Recognition of a dinitrogenase iron-molybdenum cofactor protein by an antibody Fv

A surface that mixes charged and nonpolar groups poses an awkward problem: a binder must cover the hydrocarbon while leaving each charge either water or a partner. The target here, a dinitrogenase iron-molybdenum cofactor protein from Actinomycetaceae, presents such a surface across several helices, a strand and adjoining loops.

The target sequence is: MKLAIPVTPDGAVDHRWGRAHNVAVVDIADDDTVSSWDVHEVSWDELHDSGTHGAHHARIVRWLRENAVEAVIVNHCGQGMVNTMQKMGLLIVWDADGDAAVCVDAAVPRIREALQGDVAAG

The starting antibody Fv is: VH: EVQLVESGGGVVQPGGSLRLSCVASGFTFSSYDMNWVRQAPGKGLEWVAFVSYNGNHKYYAESVRGRFTISRDDSKNTVFLQMDSLRPEDTAIYYCAKLLFKYEDGTLINYFDHWGQGTLVTVSS VL: QSALTQPASVSGSPGQSITISCTGTTSGILRRVPYSWYQQHPGKAPKAIIFDDSKRPSGISNRFSGSKFGNTASLTISGLQAEDEADYYCAATYRKGRHLFGGGTKVTVL

Here is the predicted structure of the unmutated complex.
């Protein structure tokens, strides 16, 4: 499964989602280990100010879909993006702070449990 | 006029294989995710498989995982479904469906806007 | 064993309004994702009539309306006509491009 987490250059959680400069796409193997950690220079901090809020939200939606993201780990997030990500069926893990790798490791069991609730229809 | 034309259906014994094709026209094929949806005789719709517009992501229903393979060839405007190890419960009309996915001003557009007429697959001894 | 439960059949007389329910039986994700509705006449392919819970594709009559409250989506057909006699499927989209279909509802015009 793939998770997205905004990161600072020193590997901490960036508290901003919509204005993050770097976002890591983290691939979690079936045994709950991190199999890849790919930092994307999305430059949302710069792009946020170059157009409308609607155009910026569409940019984030496209990026999430193209990277097959299933969950987002954030400190906080604006309500418009919360509503949109929930409509995409994404899970949001709140209040992440400090070391990003530690936050991912702590979140994985909770994400797995929540996603397992969806499989029964299948 | 968007058109989706399925072919490759037929009668096959259990354990056999078939390859379905869906030829698309009337839209920029490489811009859209494509899907297979099936309907057993007298039953409801069941989503089967998904391939993303760029081919990078492929997803399957649990009932077909490991037996079916979706693929696309953008040079031929065609999506394929390779079906191996067929079972009697795979008997259905198989529809090709175009996914319209787009975000506009708080609206998430995400539905099958065009369907083919389907091709019948019968798995029986 | 669909995660989306629909009544097997609904009937009405010409000119009346009918409502078809679609209830999710699991997770908070199904409460938050948008629902769509498909109409299927016998021997025909399905056709989308509602998306994003309540919106109509171009060319769909305003006699079809959709709503969602909690984990229940609803399709209402007003001014019921003979050509509305068909099967109707709700669908929800969730992760990995999957679409979950309800079991379908046969609408009969009396």
């Amino acid at each position: 499964m793939k998770l997205a987490i905004p990161v600072t250059p020193d590997g901490a959680v960036d508290h901003r989602w919509g204005r993050a400069h770097n976002v890591a796409v983290v691939d979690i193997a079936d045994d709950d280990t991190v199999s890849s950690w790919d930092v994307h220079e999305v430059s949302w901090d710069e792009l946020h100010d170059s157009g409308t809020h609607g155009a910026h939200h569409a940019r984030i939606v496209r990026w999430l879909r193209e990277n097959a993201v299933e969950a987002v780990i954030v400190n906080h997030c604006g309500q418009g993006m919360v509503n949109t990500m929930q409509k995409m069926g994404l899970l949001i893990v709140w209040d992440a702070d400090g070391d990003a790798a530690v936050c991912v490791d702590a979140a994985v069991p909770r994400i797995r449990e929540a996603l397992q609730g969806d499989v029964a229809a299948g | 006029e968007v058109q989706l034309v399925e072919s490759g259906g037929g009668v096959v014994q259990p354990g056999g294989s078939l390859r379905l094709s869906c030829v698309a026209s009337g839209f920029t094929f490489s811009s859209y995710d494509m899907n297979w949806v099936r309907q057993a005789p007298g039953k409801g719709l069941e989503w089967v498989a998904f391939v993303s517009y760029n081919g990078n992501h492929k997803y399957y229903a649990e009932s077909v995982r490991g037996r079916f393979t979706i693929s696309r060839d953008d040079s031929k405007n065609t999506v394929f479904l390779q079906m191996d190890s067929l079972r009697p419960e795979d008997t259905a009309i198989y529809y090709c469906a175009k996914l319209l996915f787009k975000y506009e001003d708080g609206t998430l557009i995400n539905y099958f806007d065009h369907w083919g007429q389907g091709t019948l697959v019968t798995v029986s001894s | 064993q669909s995660a989306l439960t629909q009544p097997a059949s609904v009937s009405g007389s010409p000119g009346q309004s009918i409502t078809i329910s679609c209830t999710g039986t699991t997770s908070g994700i199904l409460r938050r994702v948008p629902y769509s509705w498909y109409q299927q006449h016998p021997g025909k392919a399905p056709k989308a009539i509602i998306f994003d819970d309540s919106k109509r594709p171009s060319g769909i009559s305003n006699r079809f309306s959709g709503s969602k409250f909690g984990n229940t989506a609803s399709l209402t057909i007003s001014g019921l006509q003979a050509e509305d006699e068909a099967d109707y499927y709700c669908a929800a989209t969730y992760r990995k491009g999957r679409h979950l279909f309800g079991g379908g509802t046969k609408v009969t015009v009396l």

All structures are computed, and the effect of each mutation is inferred from a prediction rather than measured. Numbering is sequential along each chain and follows no antibody scheme. Antibody residues are marked heavy or light, and unmarked residues belong to the target. Each round starts from the template, the best design so far.

The first round changes heavy tyrosine 103 to phenylalanine and light aspartate 52 to asparagine. The tyrosine lies against His57, Ala58, Val61 and Thr84 and hydrogen-bonds to Thr84, while the aspartate forms a salt bridge with Lys87. Predicted binding is far weaker, and the template stands. The variant cannot be placed reliably on the target, so its contacts are unknown. Loss of the hydroxyl, the charge or both could be responsible.

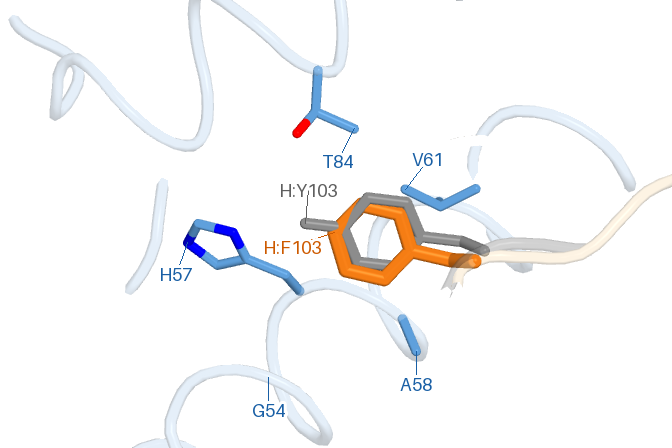
Heavy tyrosine 103 (gray) to phenylalanine (orange), with target His57, Ala58, Val61 and Thr84 (blue). Here and below, any dashes link polar atoms that lie close in one sampled model; the text follows the consensus of the predictions, so the two can differ.

The second round changes heavy leucine 99 to alanine and light lysine 96 to leucine. The original leucine only grazes Arg65, and the lysine rests against Glu70. The pair is expected to help, and both mutations enter the template. Heavy Ala99 makes no lasting contact, but light Leu96 settles against Ala68, Val69 and Leu90 and shares a backbone hydrogen bond with Met88. Light Arg98 gains a salt bridge with Glu70. A leucine plausibly suits this nonpolar patch better than a lysine, although the two mutations cannot be credited separately.

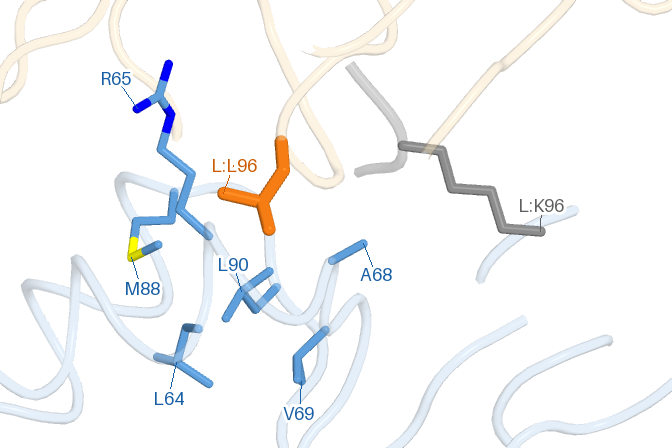
Light lysine 96 to leucine near target Ala68, Val69, Met88 and Leu90, with the old binder laid onto the new pose.

The third round changes light tyrosine 35, which has no persistent contact with the target, to arginine. Predicted affinity rises, and the arginine is kept. It has no persistent contact either. In the same loop, the backbones of light Ile29 and light Leu30 take over hydrogen bonding to Asp118 from light Ser27. The effect may be indirect, as the contacts offer no clear explanation.

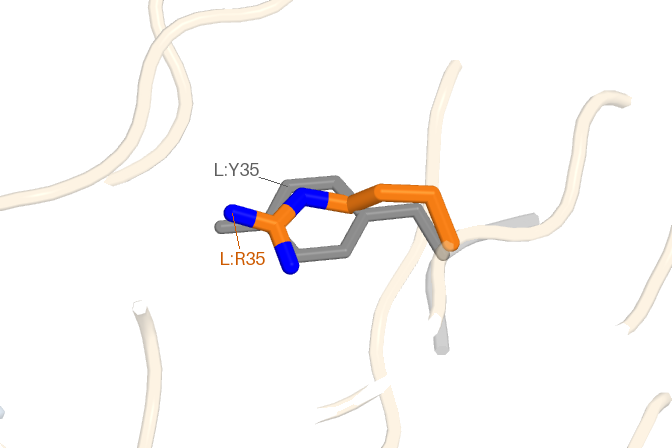
Light tyrosine 35 to arginine, with no target residue near enough to be drawn.

The fourth round changes heavy tyrosine 103 to serine and light valine 33 to threonine. The tyrosine covers His57, Ala58, Val61 and Thr84, and the valine brushes Gln86, Lys87 and Gly89. The variant is a poorer predicted binder and is set aside. The serine reaches only Val61, while the threonine keeps the valine's faint contacts. Lost ring packing is one possible cause, but the added polarity at light 33 may also matter.

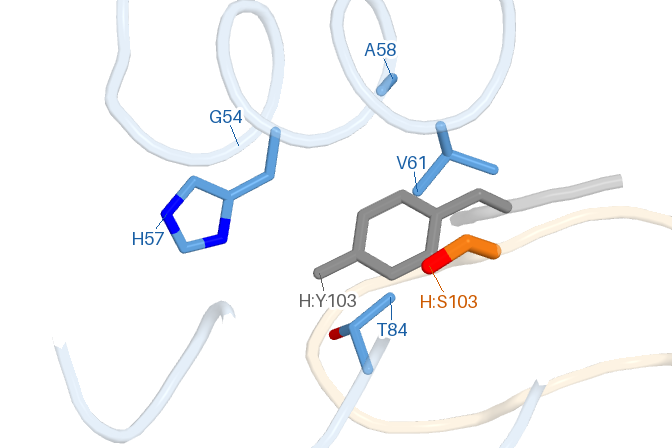
Heavy tyrosine 103 to serine beside target His57, Ala58, Val61 and Thr84.

The fifth round changes light isoleucine 29 to leucine. The isoleucine touches Gly89, Leu91 and Asp118, and its backbone hydrogen-bonds to Asp118. Predicted binding is about the same, so the template keeps isoleucine. Leucine reproduces all these contacts, which suggests that the branch point of the side chain matters little here.

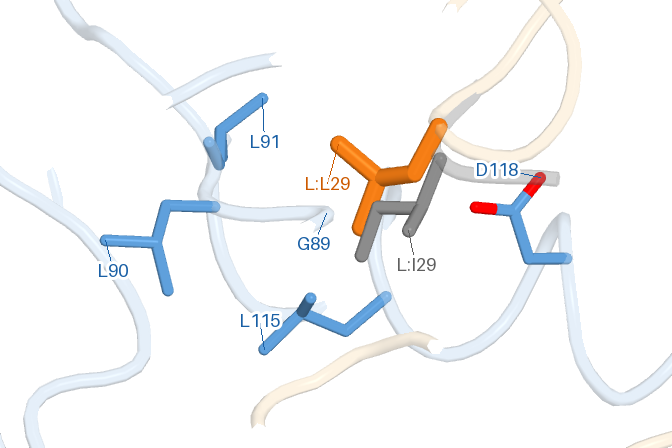
Light isoleucine 29 to leucine beside target Gly89, Leu91 and Asp118.

The sixth round changes light valine 33, in marginal contact with Gln86, Lys87 and Gly89, to asparagine. This mutation is expected to hurt and is dropped. The asparagine still skims Gln86 and Gly89, but light Leu30 loses its backbone hydrogen bond to Asp118. The valine may support the shape of its loop in a way that a polar amide cannot.

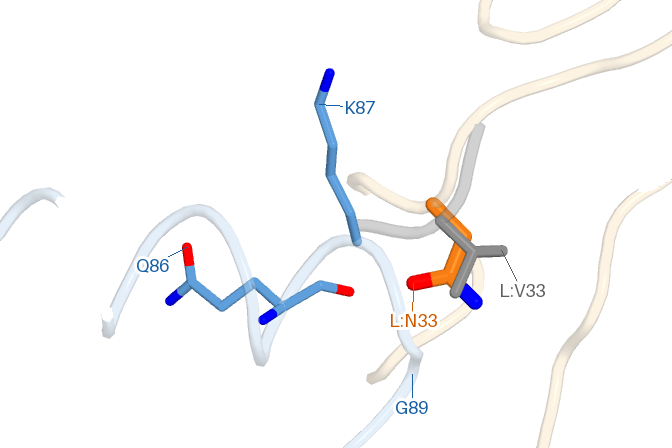
Light valine 33 to asparagine near target Gln86, Lys87 and Gly89.

The seventh round changes light glycine 28, which just reaches Asp118, to histidine. Predicted affinity holds level, and the glycine stays. The histidine leans on Ala114, while light Ile29 and light Leu30 lose their backbone hydrogen bonds to Asp118. The gain and the losses may cancel.

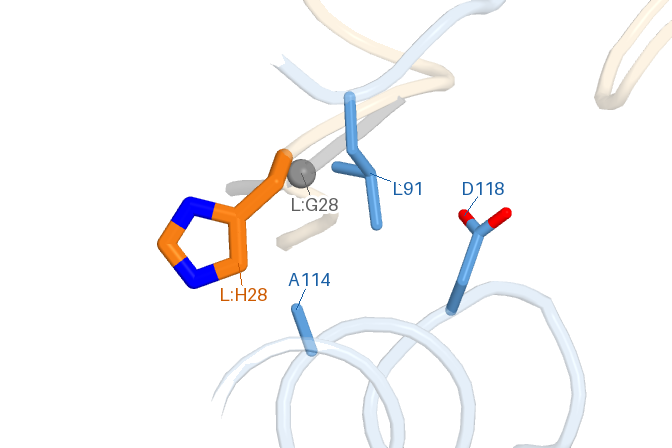
Light glycine 28 to histidine near target Leu91, Ala114 and Asp118.

The eighth round changes light arginine 32 to tyrosine and light threonine 93 to valine. The arginine lies against Gln86, and the threonine has no regular partner on the target. The result is a better predicted binder and becomes the template. The antibody shifts, with light Tyr32 against Val119 and light Val93 grazing the stretch from Gln86 to Gly89. Heavy Phe101 now reaches Met88, and heavy Tyr103 meets Gly54 and hydrogen-bonds to target His57, although hydrogen bonds from heavy His57 and light Ile29 are lost. The less polar side chains may favor a seating that improves heavy-chain packing, but neither is tested alone.

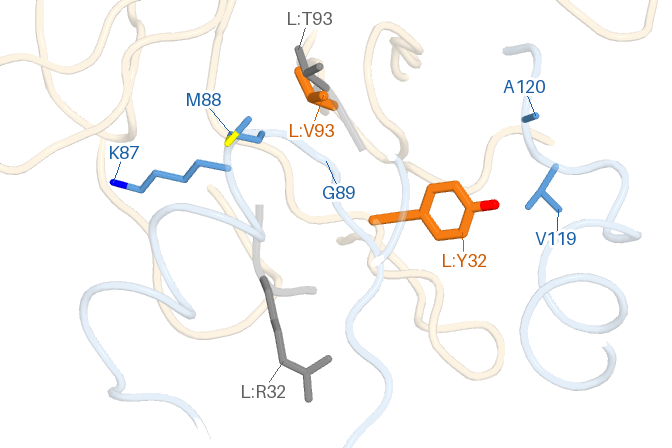
Light arginine 32 to tyrosine and light threonine 93 to valine near target Lys87, Met88, Gly89 and Val119, with the old binder laid onto the new pose.

The ninth round returns light arginine 35 to tyrosine and light valine 93 to threonine. In the current template the arginine lies against Lys87, despite their like charges, and the valine lightly touches Gln86 through Gly89. Predicted affinity falls, and neither reversal is kept. Neither restored residue holds a contact with the target. The pose moves again, and heavy Phe101 and heavy Tyr103 give up their recent gains. One or both of the replaced residues probably help to maintain the template's seating.

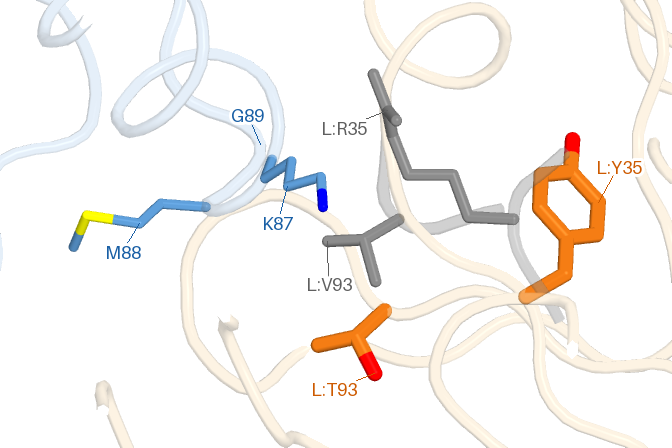
Light valine 93 to threonine and light arginine 35 to tyrosine near target Lys87, Met88 and Gly89.

The tenth round changes heavy tyrosine 103 to threonine and light tyrosine 94 to alanine. The heavy tyrosine spans Gly54, His57, Ala58 and Thr84, with a hydrogen bond to His57, and the light tyrosine rests on Ala120. The pair is expected to make little difference, and the template is retained. The threonine touches only Ala58, and the alanine skims Met88 and Gly89. New hydrogen bonds from heavy His57 to the backbones of Arg65 and Glu66 may compensate. In this setting, at least, the ring at heavy 103 appears dispensable.

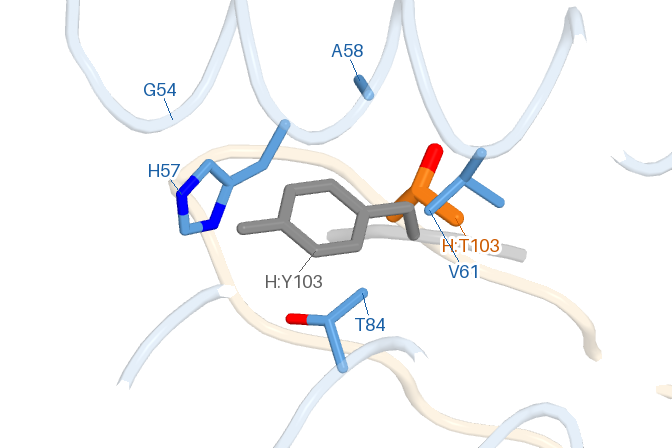
Heavy tyrosine 103 to threonine beside target Gly54, His57, Ala58 and Thr84.

The eleventh round changes heavy asparagine 110 to tyrosine and light leucine 100 to aspartate. The asparagine hydrogen-bonds to the backbone of Lys87, and the leucine touches Ala120. Predicted binding is weaker, so both mutations are discarded. The tyrosine hardly reaches Lys87, the aspartate finds no stable partner, and light Arg98 loses its salt bridge with Glu70. New heavy-chain hydrogen bonds to Glu66 apparently fail to repay these losses, though either mutation could be the main cause.

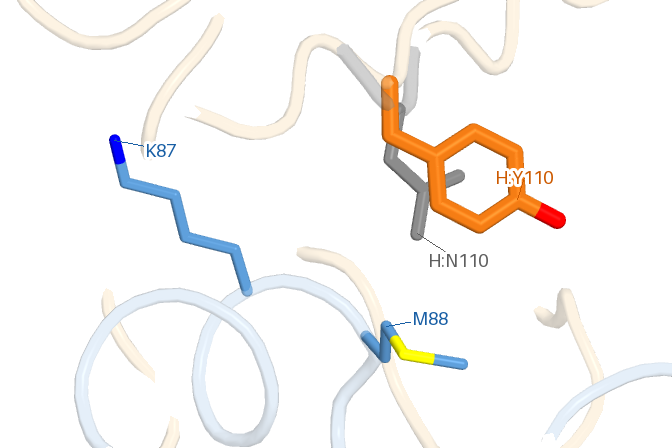
Heavy asparagine 110 to tyrosine beside target Lys87 and Met88.

The twelfth round changes light tyrosine 94 to phenylalanine and light leucine 96 to phenylalanine. The tyrosine contacts Ala120, while the leucine contacts Ala68 and shares a backbone hydrogen bond with Gly89. The variant is a comparable predicted binder and is not adopted. Light Phe94 only brushes Gly89, and light Phe96 spreads over Arg65 and Ala68. That patch seems to accept a larger nonpolar group, with any benefit perhaps offset by contacts lost at heavy Phe101 and heavy Tyr103.

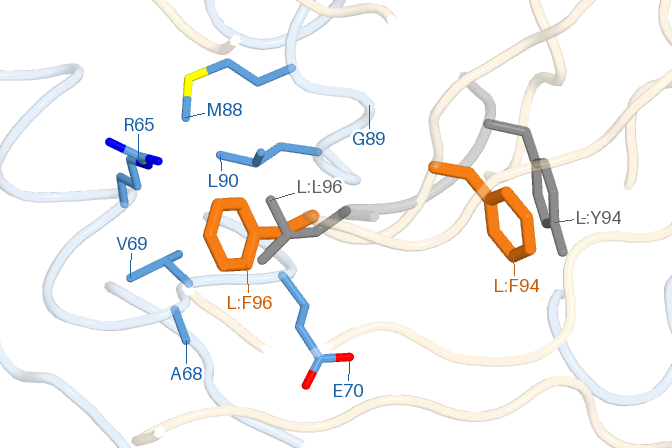
Light leucine 96 to phenylalanine and light tyrosine 94 to phenylalanine near target Arg65, Ala68 and Gly89.

The thirteenth round changes light arginine 35, which lies against the positively charged Lys87, to methionine. Predicted affinity falls, and the arginine remains. The methionine makes no sustained contact, the pose shifts, heavy Phe101 leaves Met88, and heavy Thr107 loses a hydrogen bond to Lys87. Since tyrosine also fares worse here, arginine may help to position the surrounding loops, outweighing any repulsion.

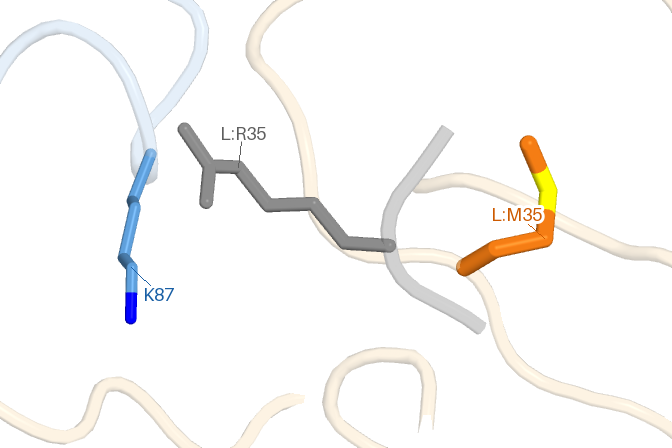
Light arginine 35 to methionine beside target Lys87.

The fourteenth round changes light glycine 28, now without a regular target contact, to glutamate. Predicted binding is essentially unchanged, and so the template stands. The glutamate forms a salt bridge with Arg110. Such a pair may gain little if water already solvates both charges well.

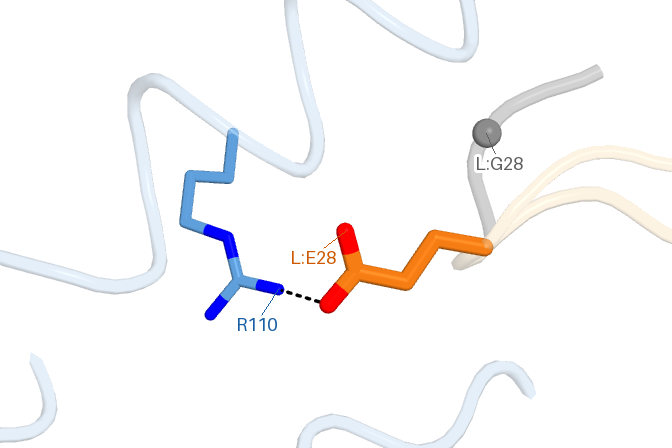
Light glycine 28 to glutamate beside target Arg110.

The best design is the template from the eighth round, a far better predicted binder than the start. It carries heavy leucine 99 to alanine and, in the light chain, arginine 32 to tyrosine, tyrosine 35 to arginine, threonine 93 to valine and lysine 96 to leucine.

Its sequence is: VH: EVQLVESGGGVVQPGGSLRLSCVASGFTFSSYDMNWVRQAPGKGLEWVAFVSYNGNHKYYAESVRGRFTISRDDSKNTVFLQMDSLRPEDTAIYYCAKALFKYEDGTLINYFDHWGQGTLVTVSS VL: QSALTQPASVSGSPGQSITISCTGTTSGILRYVPRSWYQQHPGKAPKAIIFDDSKRPSGISNRFSGSKFGNTASLTISGLQAEDEADYYCAAVYRLGRHLFGGGTKVTVL

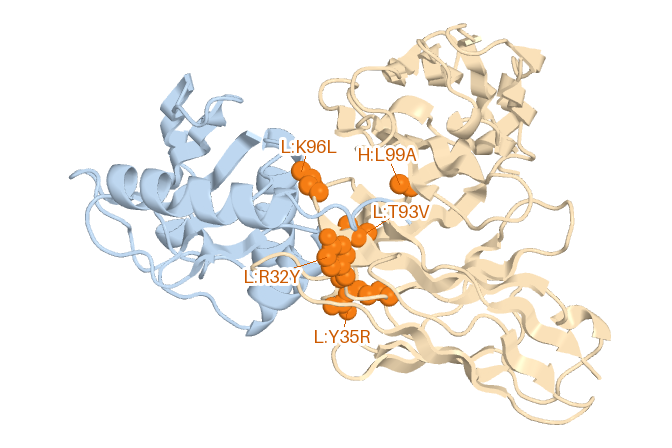
The final complex, with the target pale blue, the antibody pale orange and the side chains that differ from the start as orange spheres.

The predictions favor a binder that covers this target's nonpolar patches and pairs the charges between them. In the best model, heavy Phe101 and heavy Leu108 meet Met88, light Ile29 and light Leu30 cover Leu91 and Ala114, and light Tyr32 and light Leu100 reach Val119 and Ala120. Light 96 favors a nonpolar group against Ala68, with leucine and phenylalanine both accommodated. Heavy Asp33 and light Asp52 supply carboxylates to Arg65 and Lys87, light Arg95 and light Arg98 pair with Glu70, and the amide of heavy Asn110 holds the Lys87 backbone. Most of these contacts are not tested singly. Heavy Tyr103 covers the helix around Ala58, although threonine is tolerated in one paired change.

The single mutations favor arginine at light 35 over tyrosine or methionine, and valine at light 33 over asparagine, probably for the way they support the loops. The predictions disfavor removing the heavy 103 hydroxyl together with the light 52 charge, and combining a bulky heavy 110 with an acidic light 100. Added contacts at light 28, even a salt bridge, bring no predicted gain.